Engineer: The target is an AMP-binding protein from Streptomyces, possibly a single domain of it, and the binder is an 83-residue minibinder.
Target sequence: MERAPDTVAVVCEDQRWTYREVNERANQLARLLLQAGAGPERRIALALPRSAQTITAILAVLKTGAAYVPLDPDYPRERLAYLLRDSDPTALITTTDIAATLPTPNHTTPRVLLDHPDTTARLQTL
Starting binder, the first baseline: SPLPNAKLTAVSVEKVDDDRRRVTLTFRSDDEEEVIELPLDKKGFFDSIEALRSVVRSFTGSREDATESLLFALIALWNFLNQ

This is the structural model for those sequences.
């Protein structure tokens, strides 16, 4: 994949995240999602704050060929429960704190917790 | 398609008010240029991302090119929103 033209500015947060660094993190997450069954015709749910991690997660899902399904934490819980059931996602990308606020109908969707040390360790090997 | 092999070459973001932004996207293919303006709303963050994605996809010829262009647009928007 060729890089966009040089005139596009690439600055993340107060830290200077290079395009390469964001892309590499998205690639690592994409490989983890592929191991979880992501791919064309599949859906990955995203329940994340408005953060740089959300950008990385969106890119990762798109790199697998899957579609993402945004689960805005501000939606009513009944709507979140419906979206989770209706989308039948292959995986849910979220954080420990947000996961605790999501509806808990007994479903078995694998969760990728971006803030969890186990996830961080796994991503570093991918 | 709008422009064969078009690439996103510039992104600018301006504040309209506390909640609203105007994003300007410039796409180029050879000597041709297309400029698109999008109103975005901070409270509809994912809707705003889908609007950006839709525009980027309409100007790029492949999923990989669209993903690369979207990367730059999202990072530019993120940097503006966090200043």
């Amino acid at each position: 994949m060729e890089r966009a033209p040089d005139t596009v500015a690439v600055v993340c947060e107060d830290q200077r995240w290079t395009y390469r660094e964001v892309n590499e993190r998205a690639n690592q997450l994409a490989r983890l999602l592929l191991q979880a069954g992501a791919g064309p015709e599949r859906r990955i749910a995203l329940a994340l704050p408005r953060s740089a991690q959300t950008i990385t997660a969106i890119l990762a899902v798109l790199k697998t060929g899957a579609a993402y399904v945004p689960l805005d934490p501000d939606y009513p819980r009944e709507r979140l429960a419906y979206l989770l059931r209706d989308s039948d996602p292959t995986a849910l990308i979220t954080t420990t704190d947000i996961a605790a606020t999501l509806p808990t109908p007994n479903h078995t969707t694998p969760r990728v917790l971006l803030d969890h040390p186990d996830t961080t360790a796994r991503l570093q090997t991918l | 398609s709008p422009l064969p092999n078009a690439k996103l070459t510039a992104v600018s973001v301006e504040k309209v008010d506390d909640d609203r932004r105007r994003v300007t996207l410039t796409f180029r293919s050879d000597d041709e240029e297309e400029v698109i303006e999008l109103p975005l709303d901070k409270k509809g963050f994912f809707d705003s991302i889908e609007a950006l994605r839709s525009v980027v996809r309409s100007f790029t010829g492949s999923r990989e090119d669209a993903t690369e262009s979207l990367l730059f647009a999202l990072i530019a928007l993120w940097n503006f929103l966090n200043q």
All structures and outcomes discussed here come from computation, not from measurement. The first trial makes two mutations together, F46W on helix 1 and W78Q on helix 2. What happens?

Analyst: The pair is expected to help, and clearly, so F46W/W78Q becomes the baseline. F46 packed on the target's T54 and P70. W46 still covers both and adds the target's I58, Y68 and D72, as a larger aromatic ring plausibly would. At the other site, W78 packed on the target's R50, S51, A52 and I55, while Q78 keeps only A52 and I55 and gains an H-bond to T56. The whole pose shifts too, and binder strand 1 now pairs through T9 and V11 with the target's A9 and V11, backbone to backbone. The two mutations came together, so neither can take the credit.

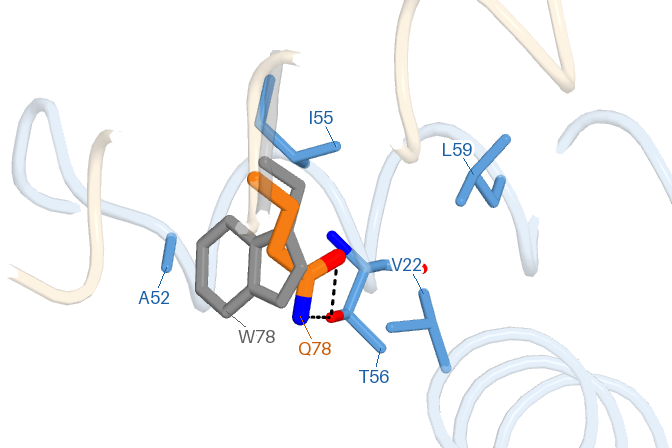
W78Q beside the target's V22, A52, I55, T56 and L59, with the old side chain in gray, the new one in orange, the target's residues in blue, and the old binder laid onto the new pose. Only one of the repeated predictions is pictured each time, with dashes for its possible hydrogen bonds; the text goes by what most predictions agree on, which may be fewer bonds.

Engineer: Next is F72H, also on helix 2. Does swapping one aromatic ring for a more polar one matter?

Analyst: Hardly: predicted affinity stays about the same, and the baseline keeps F72. The phenylalanine packs on the target's P5, V8 and Y19. Histidine holds on to V8 and Y19 but loses P5. Nearby, Q78 gains an H-bond to the backbone of the target's W17 and gives up its packing on A52. Histidine is still an aromatic ring, which may be why so much of the contact survives.

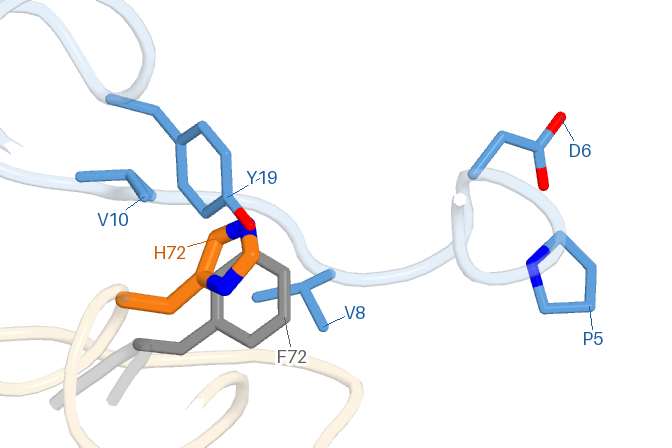
F72H beside the target's P5, D6, V8, V10 and Y19.

Engineer: Now a strand 1 position: L8S. What does the smaller, polar side chain do there?

Analyst: Predicted affinity decreases, so L8 stays in the baseline. L8 makes only a light contact with the target's V8, and S8 makes no lasting one. The larger change is next door, where T9 and V11 lose their backbone pairing with the target's A9 and V11. A greasy side chain probably suits this edge better than a small polar one, though the contacts don't show why the pairing goes with it.

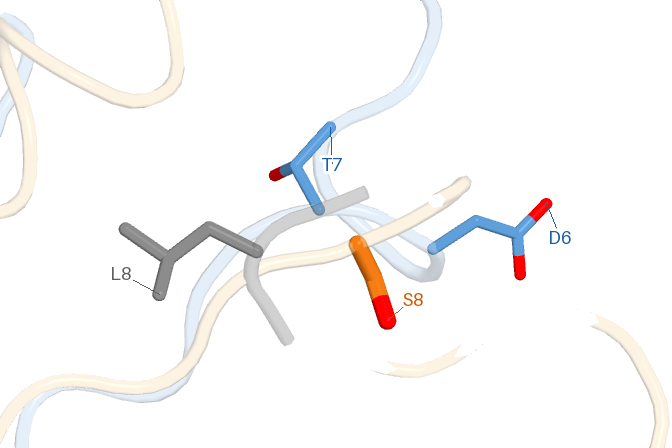
L8S beside the target's D6 and T7, with the old binder laid onto the new pose.

Engineer: The following trial is N82Y, in the loop after helix 2. Does a big aromatic find something to hold?

Analyst: It does, yet no real change in binding is expected, and N82 remains. The asparagine only grazes the target's W17 and A52, whereas Y82 packs properly on A52. F45 on helix 1 also picks up packing on the target's I55. More contact at this outer position does not translate into a better prediction.

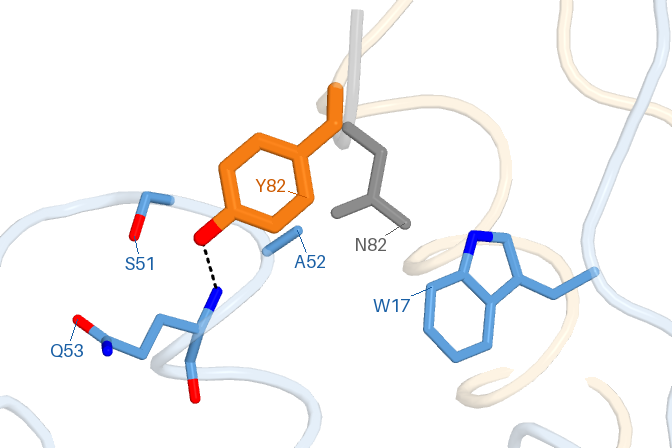
N82Y beside the target's W17, S51, A52 and Q53.

Engineer: Then N79S, on helix 2. What does the shorter side chain change?

Analyst: This one is expected to help, by a plain margin, and S79 joins the baseline. On paper it looks like a loss: N79 made an H-bond to the backbone of the target's W17, and S79 has no steady contact of its own. The gains are around it. V13 now packs on the target's C12, L70 packs on L59, and Q78 H-bonds to the backbone of R16, although Q78 loses its packing on A52. Perhaps the smaller serine lets its neighbors settle closer, but that is only an inference.

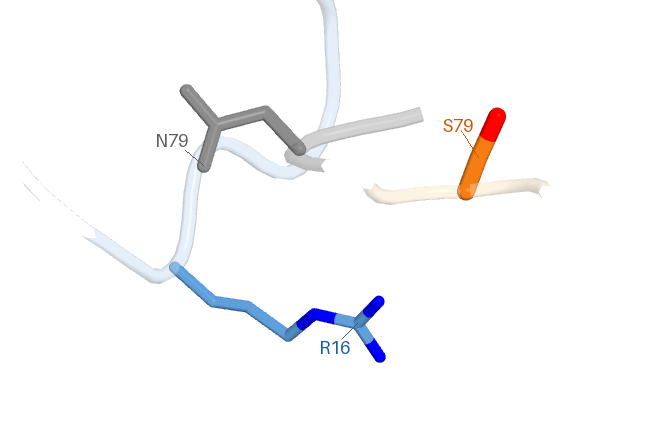
N79S beside the target's R16, with the old binder laid onto the new pose.

Engineer: Next, two arginines at once: L8R on strand 1 and L81R near the end of helix 2.

Analyst: Predicted affinity decreases sharply, and both leucines stay. In the baseline L8 touches the target's V8 lightly, while L81 packs on W17, R50, S51 and I55. With the arginines in place, the model no longer settles on a trustworthy pose, so there are no new contacts to read. An arginine at 81 would put positive charge beside the target's own R50, a likely source of trouble, but the trial doesn't separate the two mutations.

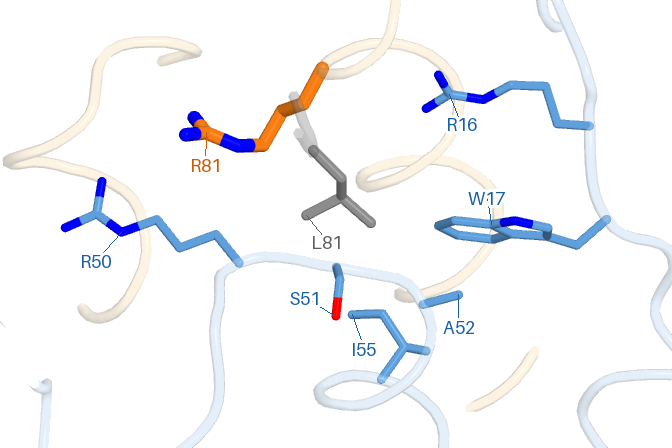
L81R beside the target's R16, W17, R50, S51, A52 and I55, with the variant laid onto the earlier design's pose.

Engineer: And L71Q on helix 2, paired with Q83V at the very end of the chain?

Analyst: The pair is expected to hurt, so the baseline is unchanged. L71 packs on the target's Y19, V22, N23 and L59. Q71 keeps L59 and gains H-bonds to Y19 and K63, but its packing on the other three is gone. V13 also leaves C12, and L70 leaves L59. Position 83 touches nothing steadily before or after, so the contacts point toward 71 without proving it. If so, the new H-bonds don't repay the lost greasy packing.

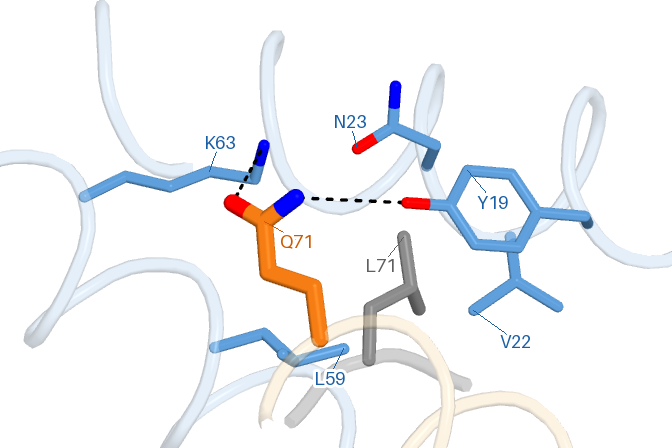
L71Q beside the target's Y19, V22, N23, L59 and K63.

Engineer: The next trial joins A10P, in the middle of strand 1, with L81R.

Analyst: It is expected to hurt badly, and the baseline keeps A10 and L81. A10 only brushes the target's A9, while L81 has the packing already described. Once again the predicted pose is too uncertain to yield contacts. Proline has no backbone N-H to offer, which is a poor fit for a strand that pairs through its backbone. L81R has now appeared in two large losses, but each time with a partner, so its own share stays open.

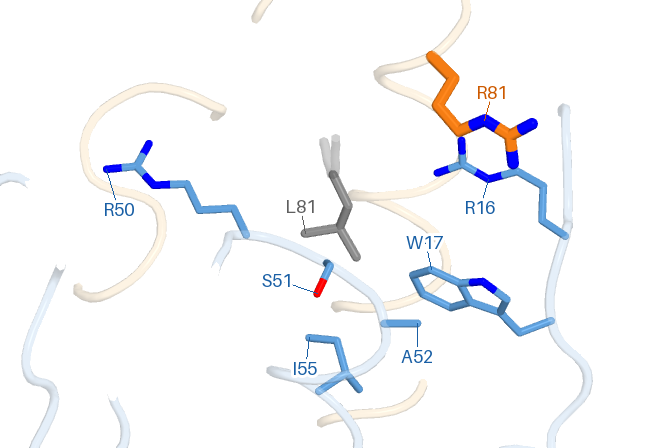
L81R beside the target's R16, W17, R50, S51, A52 and I55, with the variant laid onto the earlier design's pose.

Engineer: Back to the loop with N82E. Does a negative charge do anything?

Analyst: Predicted affinity barely moves, and N82 stays. In this baseline N82 has no steady contact with the target, and E82 forms a salt bridge with the target's R16. The opposite charges explain the new contact. Nothing in the contacts explains why it brings no gain, though a salt bridge at an exposed edge is often worth little.

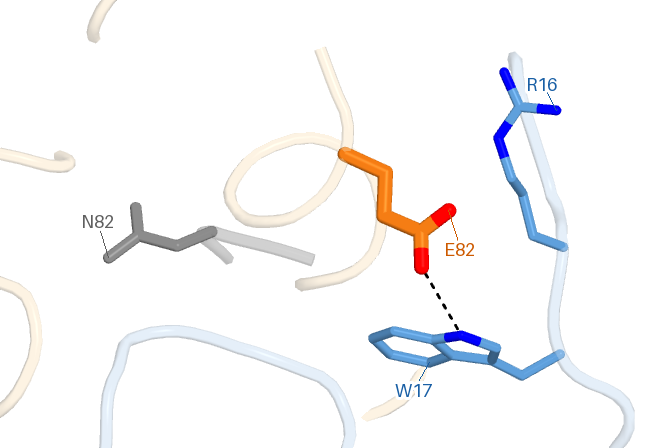
N82E beside the target's R16 and W17, with the old binder laid onto the new pose.

Engineer: Now Q78F, on helix 2. How does an aromatic side chain do there in the current baseline?

Analyst: Predicted affinity falls by a large amount, so Q78 is kept. Q78 packs on the target's Q15, R16 and W17, and its side chain H-bonds to the backbone of R16 and W17. F78 swaps all of that for packing on A52 and I55. The pose shifts, and the backbone pairing of T9 and V11 with the target disappears. Phenylalanine cannot make the side-chain H-bonds that glutamine makes, which probably contributes.

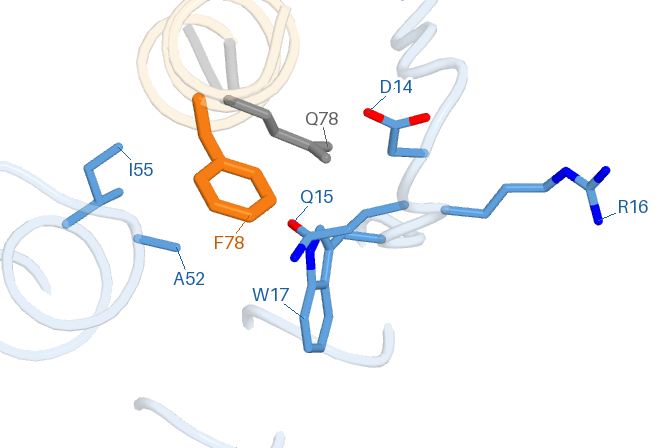
Q78F beside the target's D14, Q15, R16, W17, A52 and I55.

Engineer: L81 comes up again, this time alone, as L81Y.

Analyst: It is expected to hurt, and leucine remains. L81 packs on the target's W17, R50, S51 and I55, and Y81 holds none of them steadily. K43 gains a backbone H-bond to R50 and Q78 regains A52, but V13 loses C12, L70 loses L59, and Q78 loses its H-bond to the backbone of R16. The bulkier, more polar tyrosine seems not to fit where leucine does.

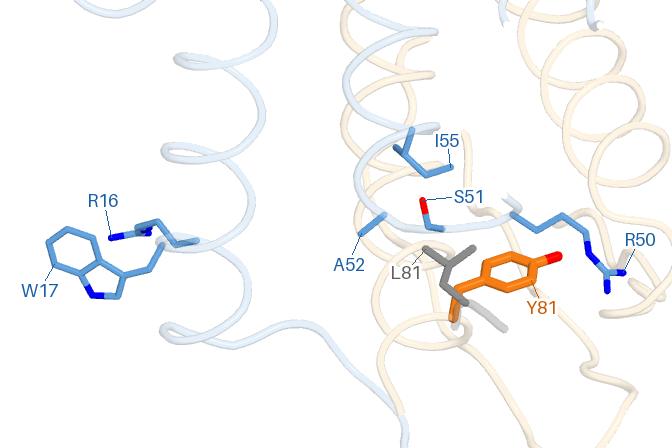
L81Y beside the target's R16, W17, R50, S51, A52 and I55.

Engineer: What about Q78Y, which is aromatic but carries a hydroxyl?

Analyst: Predicted affinity decreases here as well, plainly rather than drastically, and Q78 stays. Y78 packs on the target's A52 but gives up Q15, R16 and W17 along with the H-bonds there. T9 and V11 again lose their backbone pairing. The hydroxyl could in principle form an H-bond, but none appears in the model.

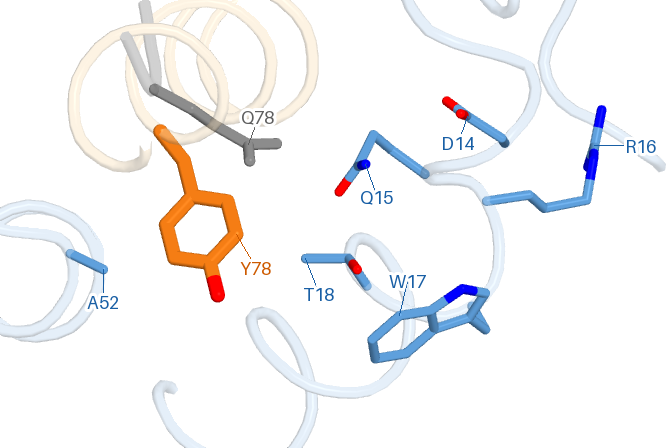
Q78Y beside the target's D14, Q15, R16, W17, T18 and A52.

Engineer: Next, two greasy swaps on helix 2: F72L with L74I.

Analyst: A large loss is predicted, and the baseline keeps both residues. F72 packs on the target's P5, V8, V10 and Y19, and L74 packs on I55. The variant has no dependable pose, so its contacts can't be compared. Leucine lacks the aromatic ring that both F72 and the well-tolerated histidine offer, which may matter, but L74I could be equally to blame.

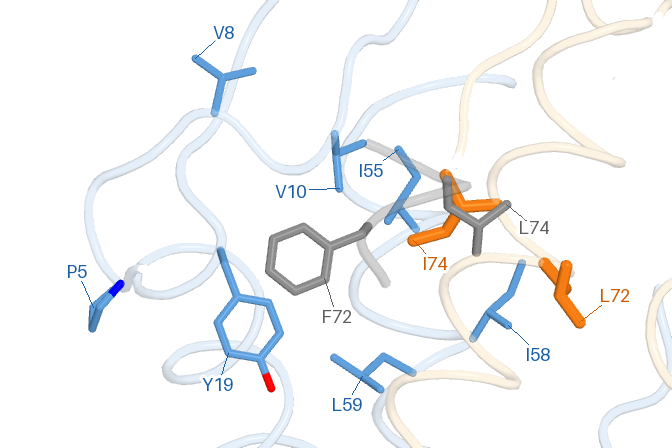
F72L and L74I beside the target's P5, V8, V10, Y19, I55, I58 and L59.

Engineer: And Q78W, which puts back the starting design's tryptophan?

Analyst: It is expected to hurt, so glutamine holds its place. W78 packs on the target's W17, A52 and I55, but the H-bonds to R16 and W17 are gone, and so is the backbone pairing of V11 and V13 with the target's strand. This trial tests position 78 alone, so it shows glutamine is preferred over tryptophan in the present baseline.

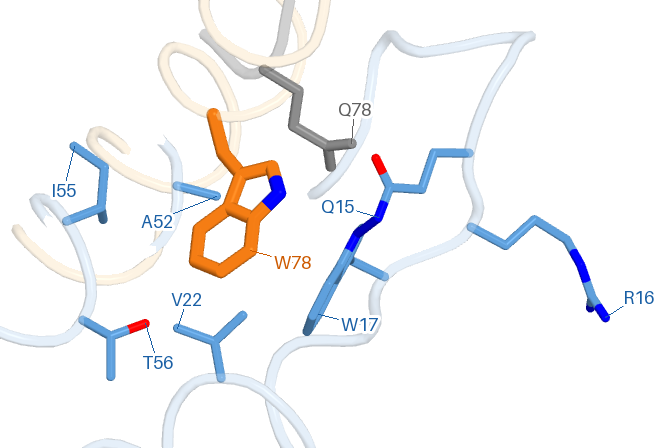
Q78W beside the target's Q15, R16, W17, V22, A52, I55 and T56.

Engineer: Then T67E, at the start of helix 2, together with Q78L.

Analyst: Predicted affinity decreases, and neither mutation is carried forward. T67 lies lightly against the target's L59, L62 and K63, and E67 does little more against L59 and K63. L78 packs on S51 and A52 in place of Q78's contacts with Q15, R16 and W17. The pose shifts and the pairing of T9 and V11 is lost, although R63 gains an H-bond to the backbone of L62. The loss resembles those of the other Q78 replacements, but T67E can't be cleared.

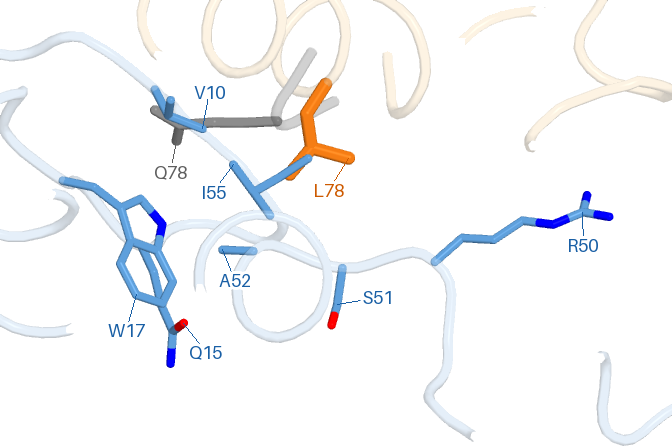
Q78L beside the target's V10, Q15, W17, R50, S51, A52 and I55.

Engineer: Position 67 again, now alone: T67I.

Analyst: This is expected to help, clearly, and I67 enters the baseline. Where T67 made only light contact, I67 packs firmly on the target's L62 and K63. R63 H-bonds to the backbone of L62, and both R21 and S79 reach the target's E13, R21 by a salt bridge and S79 by an H-bond. A larger greasy side chain beside L62 is a sensible match.

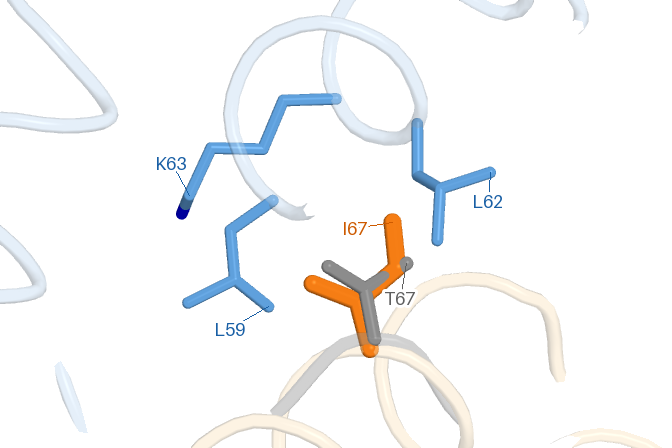
T67I beside the target's L59, L62 and K63.

Engineer: Where does that leave the design?

Analyst: The overall best is this latest baseline, carrying F46W, T67I, W78Q and N79S. Its predicted affinity is far better than the starting design's, and its modelled interface is confident.
Final binder: SPLPNAKLTAVSVEKVDDDRRRVTLTFRSDDEEEVIELPLDKKGFWDSIEALRSVVRSFTGSREDAIESLLFALIALQSFLNQ

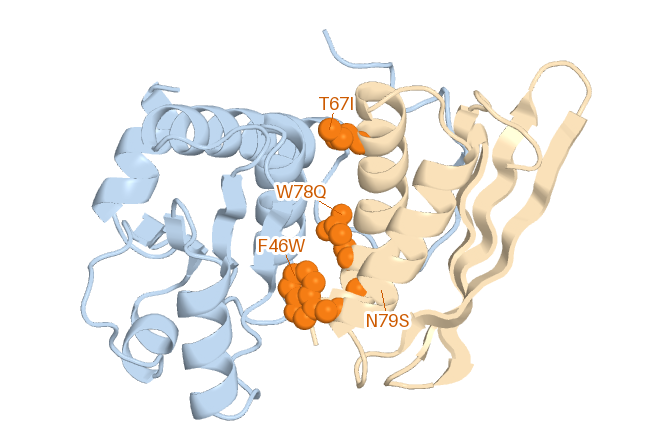
The whole final complex, with the target in pale blue, the binder in pale orange, and the side chains that differ from the start as orange spheres.

Engineer: What does this target want from a binder?

Analyst: The predictions favor a greasy helix 2 face, with leucine at 71 and 81, an aromatic at 72, and isoleucine at 67 against the target's L62. Leucine at 81 is the firmest of these, since tyrosine alone hurts there; the evidence at 71 and 72 comes partly from paired mutations. Position 78 is the exception to the greasy rule. It wants glutamine, which H-bonds to the backbone of the target's R16 and W17, and phenylalanine, tyrosine and tryptophan each do worse alone, as does leucine alongside T67E. Serine suits 79. On helix 1, tryptophan at 46 covers the target's T54, I58, Y68 and P70, though its benefit was never separated from W78Q.

Strand 1 should stay free to pair with the target's A9 and V11, with leucine kept at 8. Proline at 10 and arginine at 8 or 81 are best avoided, with the caution that they were only tried in combination. Position 82 matters little: neither new packing nor a new salt bridge there is expected to improve binding.